The target was a DUF4269 domain-containing protein from Acanthopleuribacteraceae, possibly a single domain of the full protein.

Target sequence: MNRDWRDITHLMSGTDRQRAVYQVIRDLDVFYRLKHYSPLLVGTYPIDLDIEDSDIDIICHAENLIEFDREITAAYARYQGFLSAPKIDGDLPSLTVDFTYKGMQVQIFAQQIPVEHQIAFRHMVIEDRLLHLAGFDARKAIRALKRRGLKTEPAFARYLEMEGDPYRELLALCRLSDEELLDRLPILRNPKTSYPDDKPVSTMDWDDFLE

Starting minibinder, 76 residues: MTKKERVILLFLAGTNLISPELQEELAKLYETLKSQEFTDEELDQFIEGFKELLIKSGMSEEEAEKIIEKGEKIFE

Predicted structure:
Amino acid sequence: MNRDWRDITHLMSGTDRQRAVYQVIRDLDVFYRLKHYSPLLVGTYPIDLDIEDSDIDIICHAENLIEFDREITAAYARYQGFLSAPKIDGDLPSLTVDFTYKGMQVQIFAQQIPVEHQIAFRHMVIEDRLLHLAGFDARKAIRALKRRGLKTEPAFARYLEMEGDPYRELLALCRLSDEELLDRLPILRNPKTSYPDDKPVSTMDWDDFLE
Amino acid sequence: MTKKERVILLFLAGTNLISPELQEELAKLYETLKSQEFTDEELDQFIEGFKELLIKSGMSEEEAEKIIEKGEKIFE
Repeated sequence: MNRDWRDITHLMSGTDRQRAVYQVIRDLDVFYRLKHYSPLLVGTYPIDLDIEDSDIDIICHAENLIEFDREITAAYARYQGFLSAPKIDGDLPSLTVDFTYKGMQVQIFAQQIPVEHQIAFRHMVIEDRLLHLAGFDARKAIRALKRRGLKTEPAFARYLEMEGDPYRELLALCRLSDEELLDRLPILRNPKTSYPDDKPVSTMDWDDFLE
Repeated sequence: MTKKERVILLFLAGTNLISPELQEELAKLYETLKSQEFTDEELDQFIEGFKELLIKSGMSEEEAEKIIEKGEKIFE
């Protein structure tokens, strides 16, 4: 709960992929080049929920998106596939920047609100809380769902048996205490068995998961 | 603020009003707008292109015109 989300040094001692991501962030000099925009790594790498093709997602707080676009273009436009574009994400102006570096897809996203109020941060925090409450077997099960093609939030919703829009429903959980989460989501008290790690994605039967 | 900058802000501020299936078209217009200098008349064509995306996303022409007008006032 009181984690320093800017501290990503745990990636240095993680999987080969996690160590490669740490090196990419250092090579791109993200935290220095974007220091005025509160850059933050979000998504699945900080919460140890990444899979083999997970993107690198960075969010920023930029009150002047024109200046942000200019600065990010000066820093990163030389990389393959570079594109900055408007993006749908709530009611605020936003900018998404995409490029590839060393075979990894990098996305940088900026809005005119602090990074702690951005949807991607809120999703990451509630997801981390749910993983801590549910334990190790839940992490394996959610990774298995993601390997079958589900995005992270749909995978959480499927595992937790949540109804409705996964993105909206996970945000609604953010206001709940851990005790309220355990009461609301019975799966957290009795986690499902994870999928076998050696199963091919295309042969997995969804009905087997529910038993 | 230049006219180009105001048109860029219109695109950025109106992004959430453009339907998901039209976001790629918006992104192409934005990249073109950003990459070159244009006359005021050409910038008016970008405003019209954005208006057309609003209409294709489900707005009436009147609603789209109000969005454009509001954006121009705010970014002045």

The site on the target comprised a helix face (Leu65, Ile66, Asp69, Thr73), strand residues (Leu83 to Pro86, and Leu95) and the loop from Lys87 to Ser94. Every structure and outcome here came from computation, and no affinity was measured. Each mutant of the binder was built on the current lead and compared with it, beginning with the starting design, which could not be reliably placed on the target.

The first mutant changed threonine 15 to alanine in helix 1, where the uncertain starting model offered no contacts to examine. This was predicted to stabilize the complex, and the mutant became the current lead. Ala15 lay lightly against the target's Pro86, Lys87 and Ile88, suggesting that a small side chain let the helix approach this stretch.

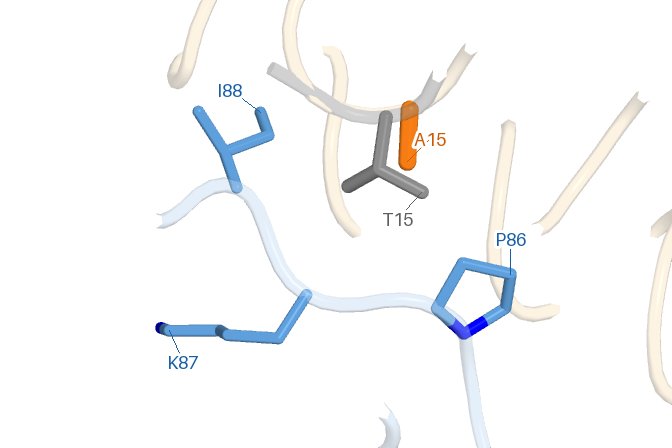
Threonine 15 to alanine near target Pro86, Lys87 and Ile88, with the old side chain gray, the new one orange and target residues blue. Dashes in these pictures mark polar contacts in a single prediction; the text follows the consensus of the predictions, so the two can differ.

Glutamine 23 to leucine, in helix 2, replaced a residue that hydrogen-bonded to the backbone of target Pro86. The change was expected to hurt and was dropped. No dependable binding mode remained, probably because leucine cannot supply that hydrogen bond.

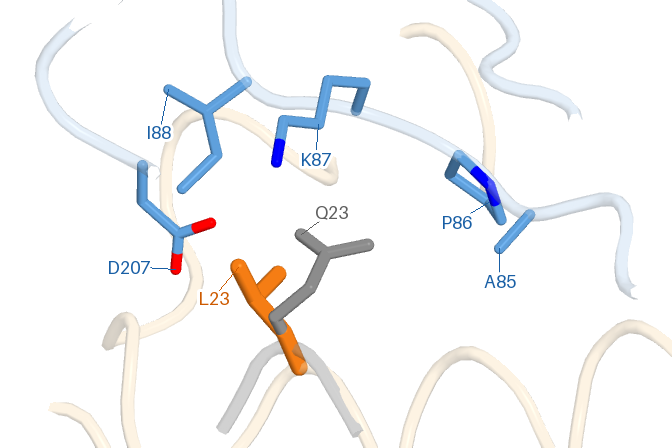
Glutamine 23 to leucine beside target Ala85 to Ile88.

Isoleucine 18 to valine shortened a loop residue that rested against target Ile88. Predicted binding was essentially unchanged, and isoleucine stayed. Valine only grazed Ile88, so the lost packing apparently counted for little.

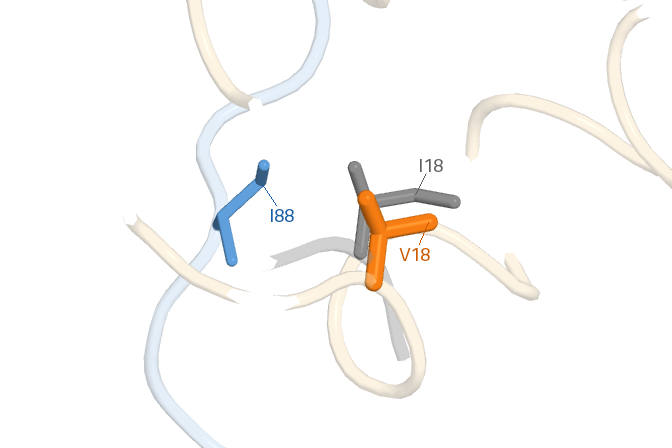
Isoleucine 18 to valine beside target Ile88.

Alanine 27 to glycine removed a helix 2 methyl group that brushed the target's Leu83 and Ala85. The mutant was expected to be a weaker binder and was set aside. Its placement became uncertain, perhaps because glycine loosened the helix.

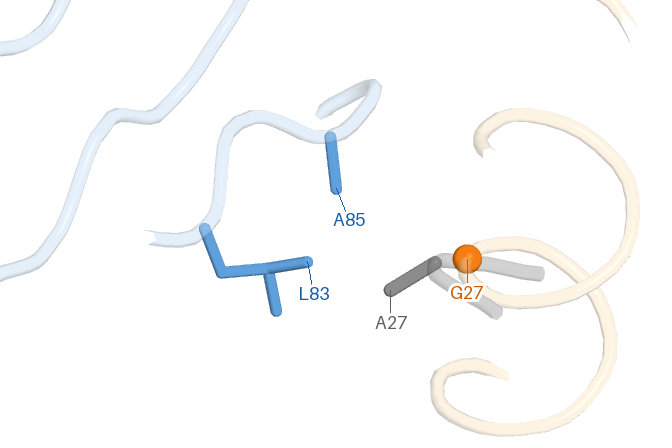
Alanine 27 to glycine near target Leu83 and Ala85.

Leucine 9 to alanine and phenylalanine 11 to methionine came together in helix 1. Leu9 had packed against target Ile66, while Phe11 skimmed target Pro86. The pair was expected to help, and both entered the current lead. Ala9 and Met11 touched those same partners lightly, and the binder's Gln23 gained a hydrogen bond to the backbone of target Ile88. Less bulk may have let the binder settle differently, though neither change was tested alone.

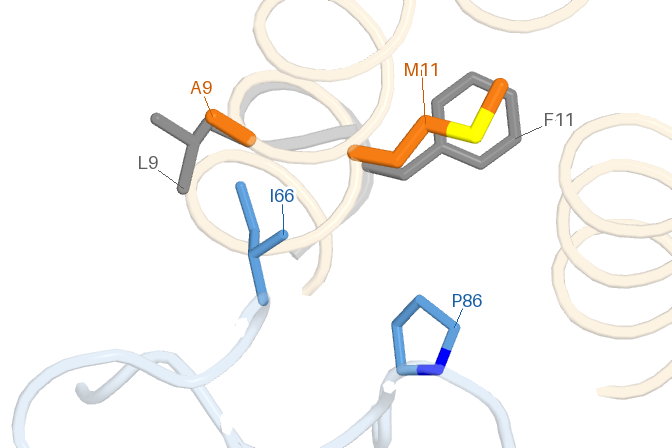
Leucine 9 to alanine and phenylalanine 11 to methionine, with target Ile66 and Pro86.

Isoleucine 18 to methionine revisited the loop residue lying on target Ile88. The model predicted a more stable complex, so Met18 was carried forward. It still packed against Ile88. The contacts did not explain the gain, although a flexible, unbranched chain may have fitted more comfortably.

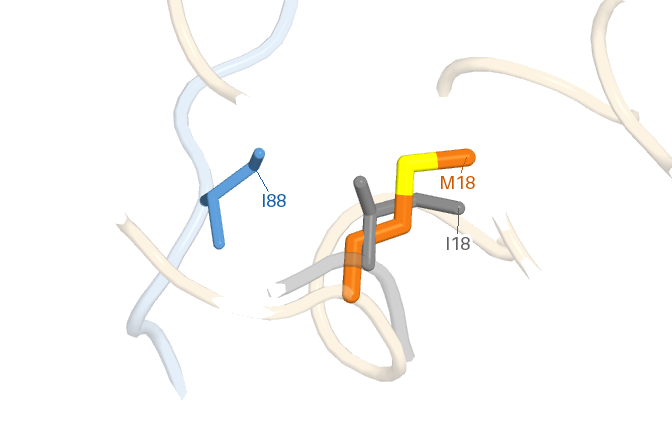
Isoleucine 18 to methionine beside target Ile88.

Another mutant combined alanine 27 to glycine with tyrosine 30 to phenylalanine in helix 2. Ala27 had grazed target Ala85, while Tyr30 hydrogen-bonded to target Asp69 and nestled against Ser84, Ala85, Pro86 and Leu95. This was predicted to destabilize the complex greatly and was discarded. Gly27 still grazed Ala85, and Phe30 kept the packing but lacked the hydroxyl for Asp69. That loss plausibly mattered, but Gly27 had already been unfavorable alone and could have shared the blame.

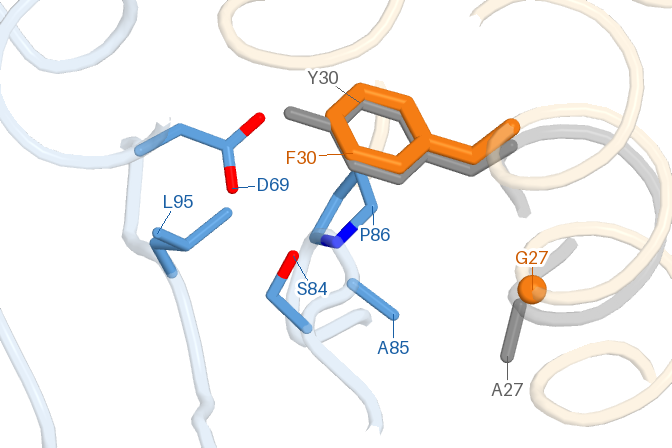
Tyrosine 30 to phenylalanine and alanine 27 to glycine, with target Asp69, Ala85, Pro86 and Leu95.

Leucine 12 to glutamine was paired with alanine 15 to leucine in helix 1. Leu12 had packed against the target's Leu65 and Pro86, and Ala15 had brushed its Pro86 to Ile88. A much weaker binder was expected, and neither change was kept. The model found no reliable arrangement. A polar amide on a hydrophobic patch, crowding at position 15, or both could have been responsible.

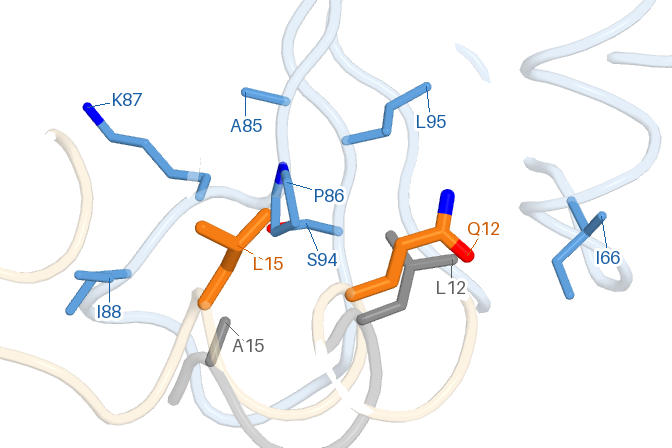
Leucine 12 to glutamine and alanine 15 to leucine, overlaid on the earlier pose near target Ile66 and Pro86 to Ile88.

Leucine 12 to tyrosine altered only the residue lying against target Leu65 and Pro86. It was expected to hurt badly, so leucine remained. The binder lost its defined position, possibly because the larger, hydroxyl-bearing ring did not fit the space leucine filled.

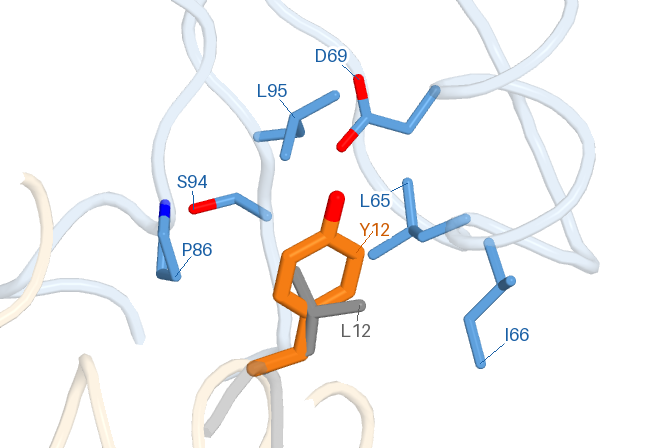
Leucine 12 to tyrosine, overlaid on the earlier pose near target Leu65 and Pro86.

Glycine 14 to alanine, in helix 1, accompanied glutamate 31 to aspartate, in helix 2. Gly14 had no persistent target contact, whereas Glu31 leaned on target Leu83. The prediction was a sharply destabilized complex, and the current lead stood. Neither new residue touched the target consistently. Aspartate's poor fit in helices or crowding from the added methyl might have contributed, but the two changes were not separated.

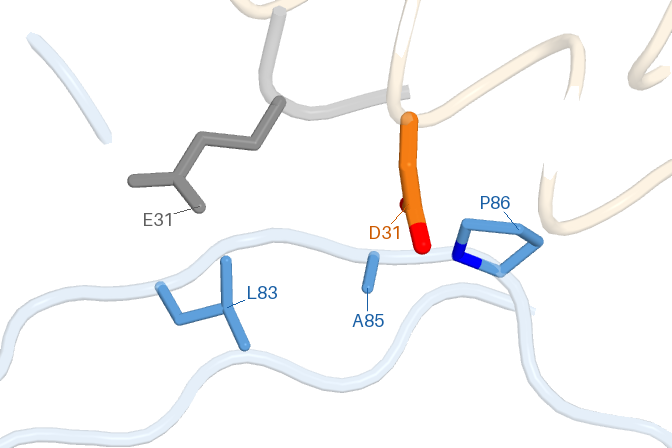
Glutamate 31 to aspartate near target Leu83, Ala85 and Pro86.

Glutamate 5 to methionine and leucine 12 to isoleucine both fell in helix 1. Glu5 had formed a salt bridge with target Arg70, and Leu12 had contacted target Leu65 and Pro86. Together they were expected to hurt and were not adopted. Met5 merely grazed target Ile66, and Ile12 held Leu65 but lost Pro86. The binder's Tyr30 and Lys34 also stopped packing against target Leu95 and Asp69, respectively. The missing charge pair or isoleucine's different branching may have shifted the interface.

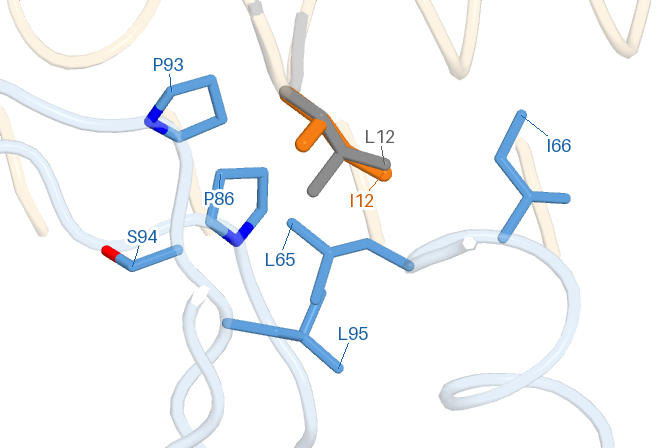
Leucine 12 to isoleucine near target Leu65, Ile66 and Pro86.

Glutamate 31 to serine was tried with phenylalanine 38 to tyrosine. Glu31 had rested on target Leu83, while the loop residue Phe38 had no lasting target contact. This mutant was expected to be a stronger binder and became the current lead. Ser31 touched Leu83 only faintly and Tyr38 still had no steady partner, so the contacts explained neither the gain nor which change produced it.

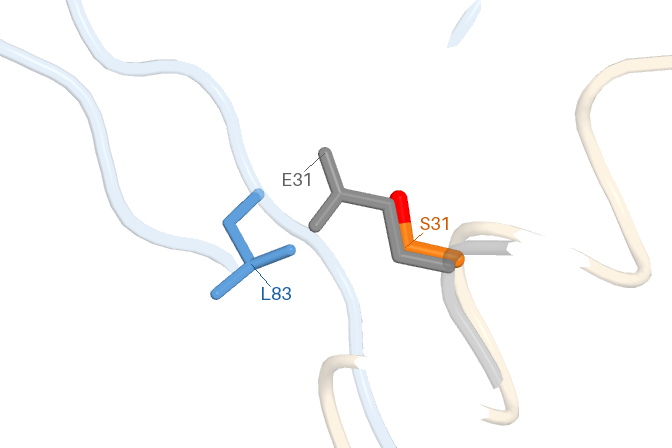
Glutamate 31 to serine beside target Leu83.

Leucine 12 to lysine put a positive charge where leucine met target Leu65 and Pro86. It was predicted to destabilize the complex severely and was rejected. No trustworthy placement emerged, consistent with the cost of burying a charge against nonpolar side chains.

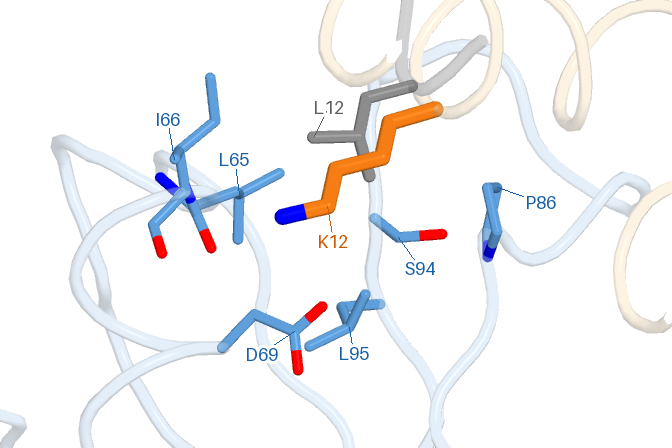
Leucine 12 to lysine, overlaid on the earlier pose near target Leu65 and Pro86.

Methionine 18 to tyrosine exchanged the loop's contact with target Ile88 for an aromatic one. The result was expected to be a far weaker binder, and methionine stayed. Tyr18 still packed against Ile88, leaving the drop unexplained by contacts. A rigid ring may have been harder to accommodate than valine, isoleucine or methionine.

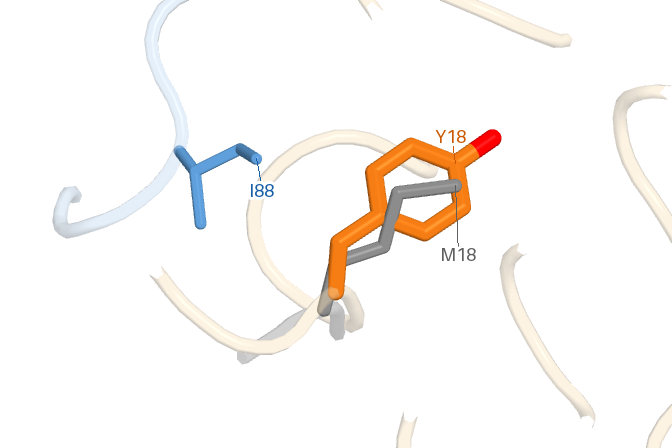
Methionine 18 to tyrosine beside target Ile88.

Leucine 22 to methionine changed another loop residue, one that skimmed target Ile88. It was expected neither to help nor to hurt appreciably, and Leu22 was retained. Met22 made similarly light contact, suggesting a tolerant edge position. The binder's Asn16 gained a hydrogen bond to the backbone of target Asp89, without evident benefit.

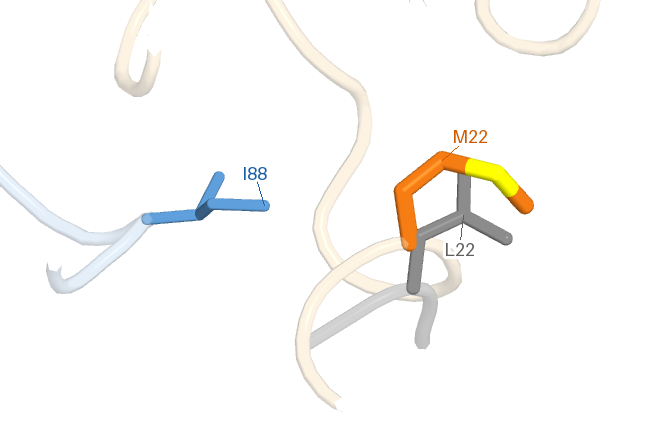
Leucine 22 to methionine beside target Ile88.

Glutamate 5 to valine was combined with leucine 12 to glutamate. In the current lead, Glu5 only brushed target Ile66, and Leu12 still packed against target Leu65 and Pro86. The pair was expected to hurt greatly and was dropped. The binder could no longer be placed reliably. A carboxylate on the hydrophobic patch was a likely cause, though Val5 may have contributed.

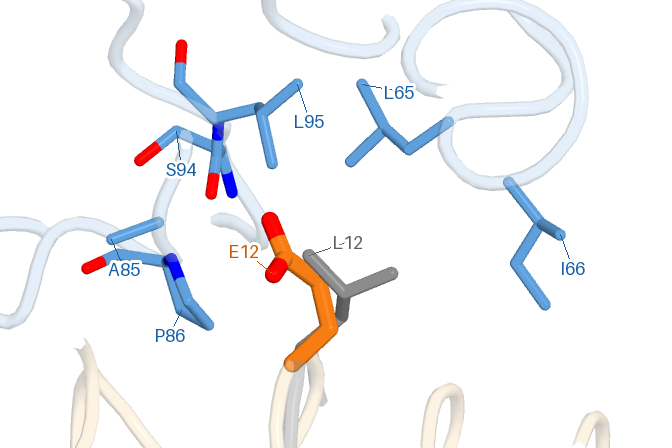
Leucine 12 to glutamate, overlaid on the earlier pose near target Leu65 and Pro86.

The best design carried Ala9, Met11, Ala15, Met18, Ser31 and Tyr38. It had a confidently modelled interface and was expected to be a far stronger binder than the start.

Final sequence: MTKKERVIALMLAGANLMSPELQEELAKLYSTLKSQEYTDEELDQFIEGFKELLIKSGMSEEEAEKIIEKGEKIFE

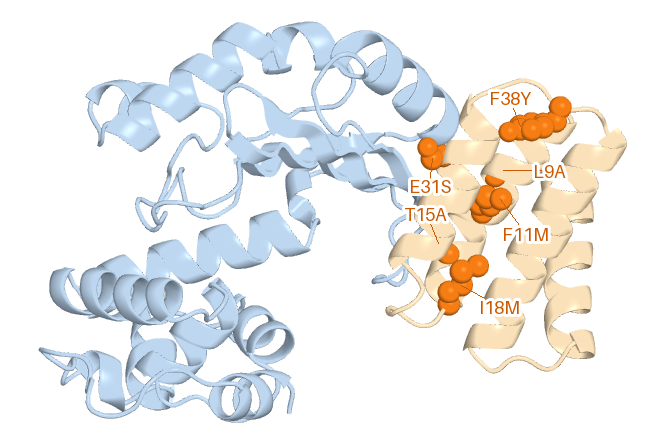
The final complex, with the target pale blue, the binder pale orange and side chains that differ from the start as orange spheres.

Overall, the predictions favored aliphatic packing flanked by polar anchors. In helix 1, the binder's Ile8 met target Ile66, and Leu12 covered target Leu65 and Pro86. Every mutant replacing Leu12 fared worse, with tyrosine and lysine doing so alone. Target Ile88 was surrounded by the binder's Ala15, Met18, Gln23 and Leu26, with small alanine preferred at 15 and flexible methionine at 18.

The polar anchors began with the binder's Gln23, which hydrogen-bonded to the target backbone at Pro86 and Ile88, and Asn16, which did so at Asp91. The binder's Tyr30 laid its ring on the target strands and hydrogen-bonded to Asp69, while Lys34 formed a salt bridge with target Asp69 and hydrogen bonds to Thr73 and Ser84. Ile8, Asn16, Leu26 and Lys34 were never varied, so their importance rested on modelled contacts alone. The predictions argued against charge or aromatic bulk at binder position 12, tyrosine at 18, loss of the amide at 23, glycine at 27 and, less certainly, a large residue at 15 or loss of the hydroxyl at 30.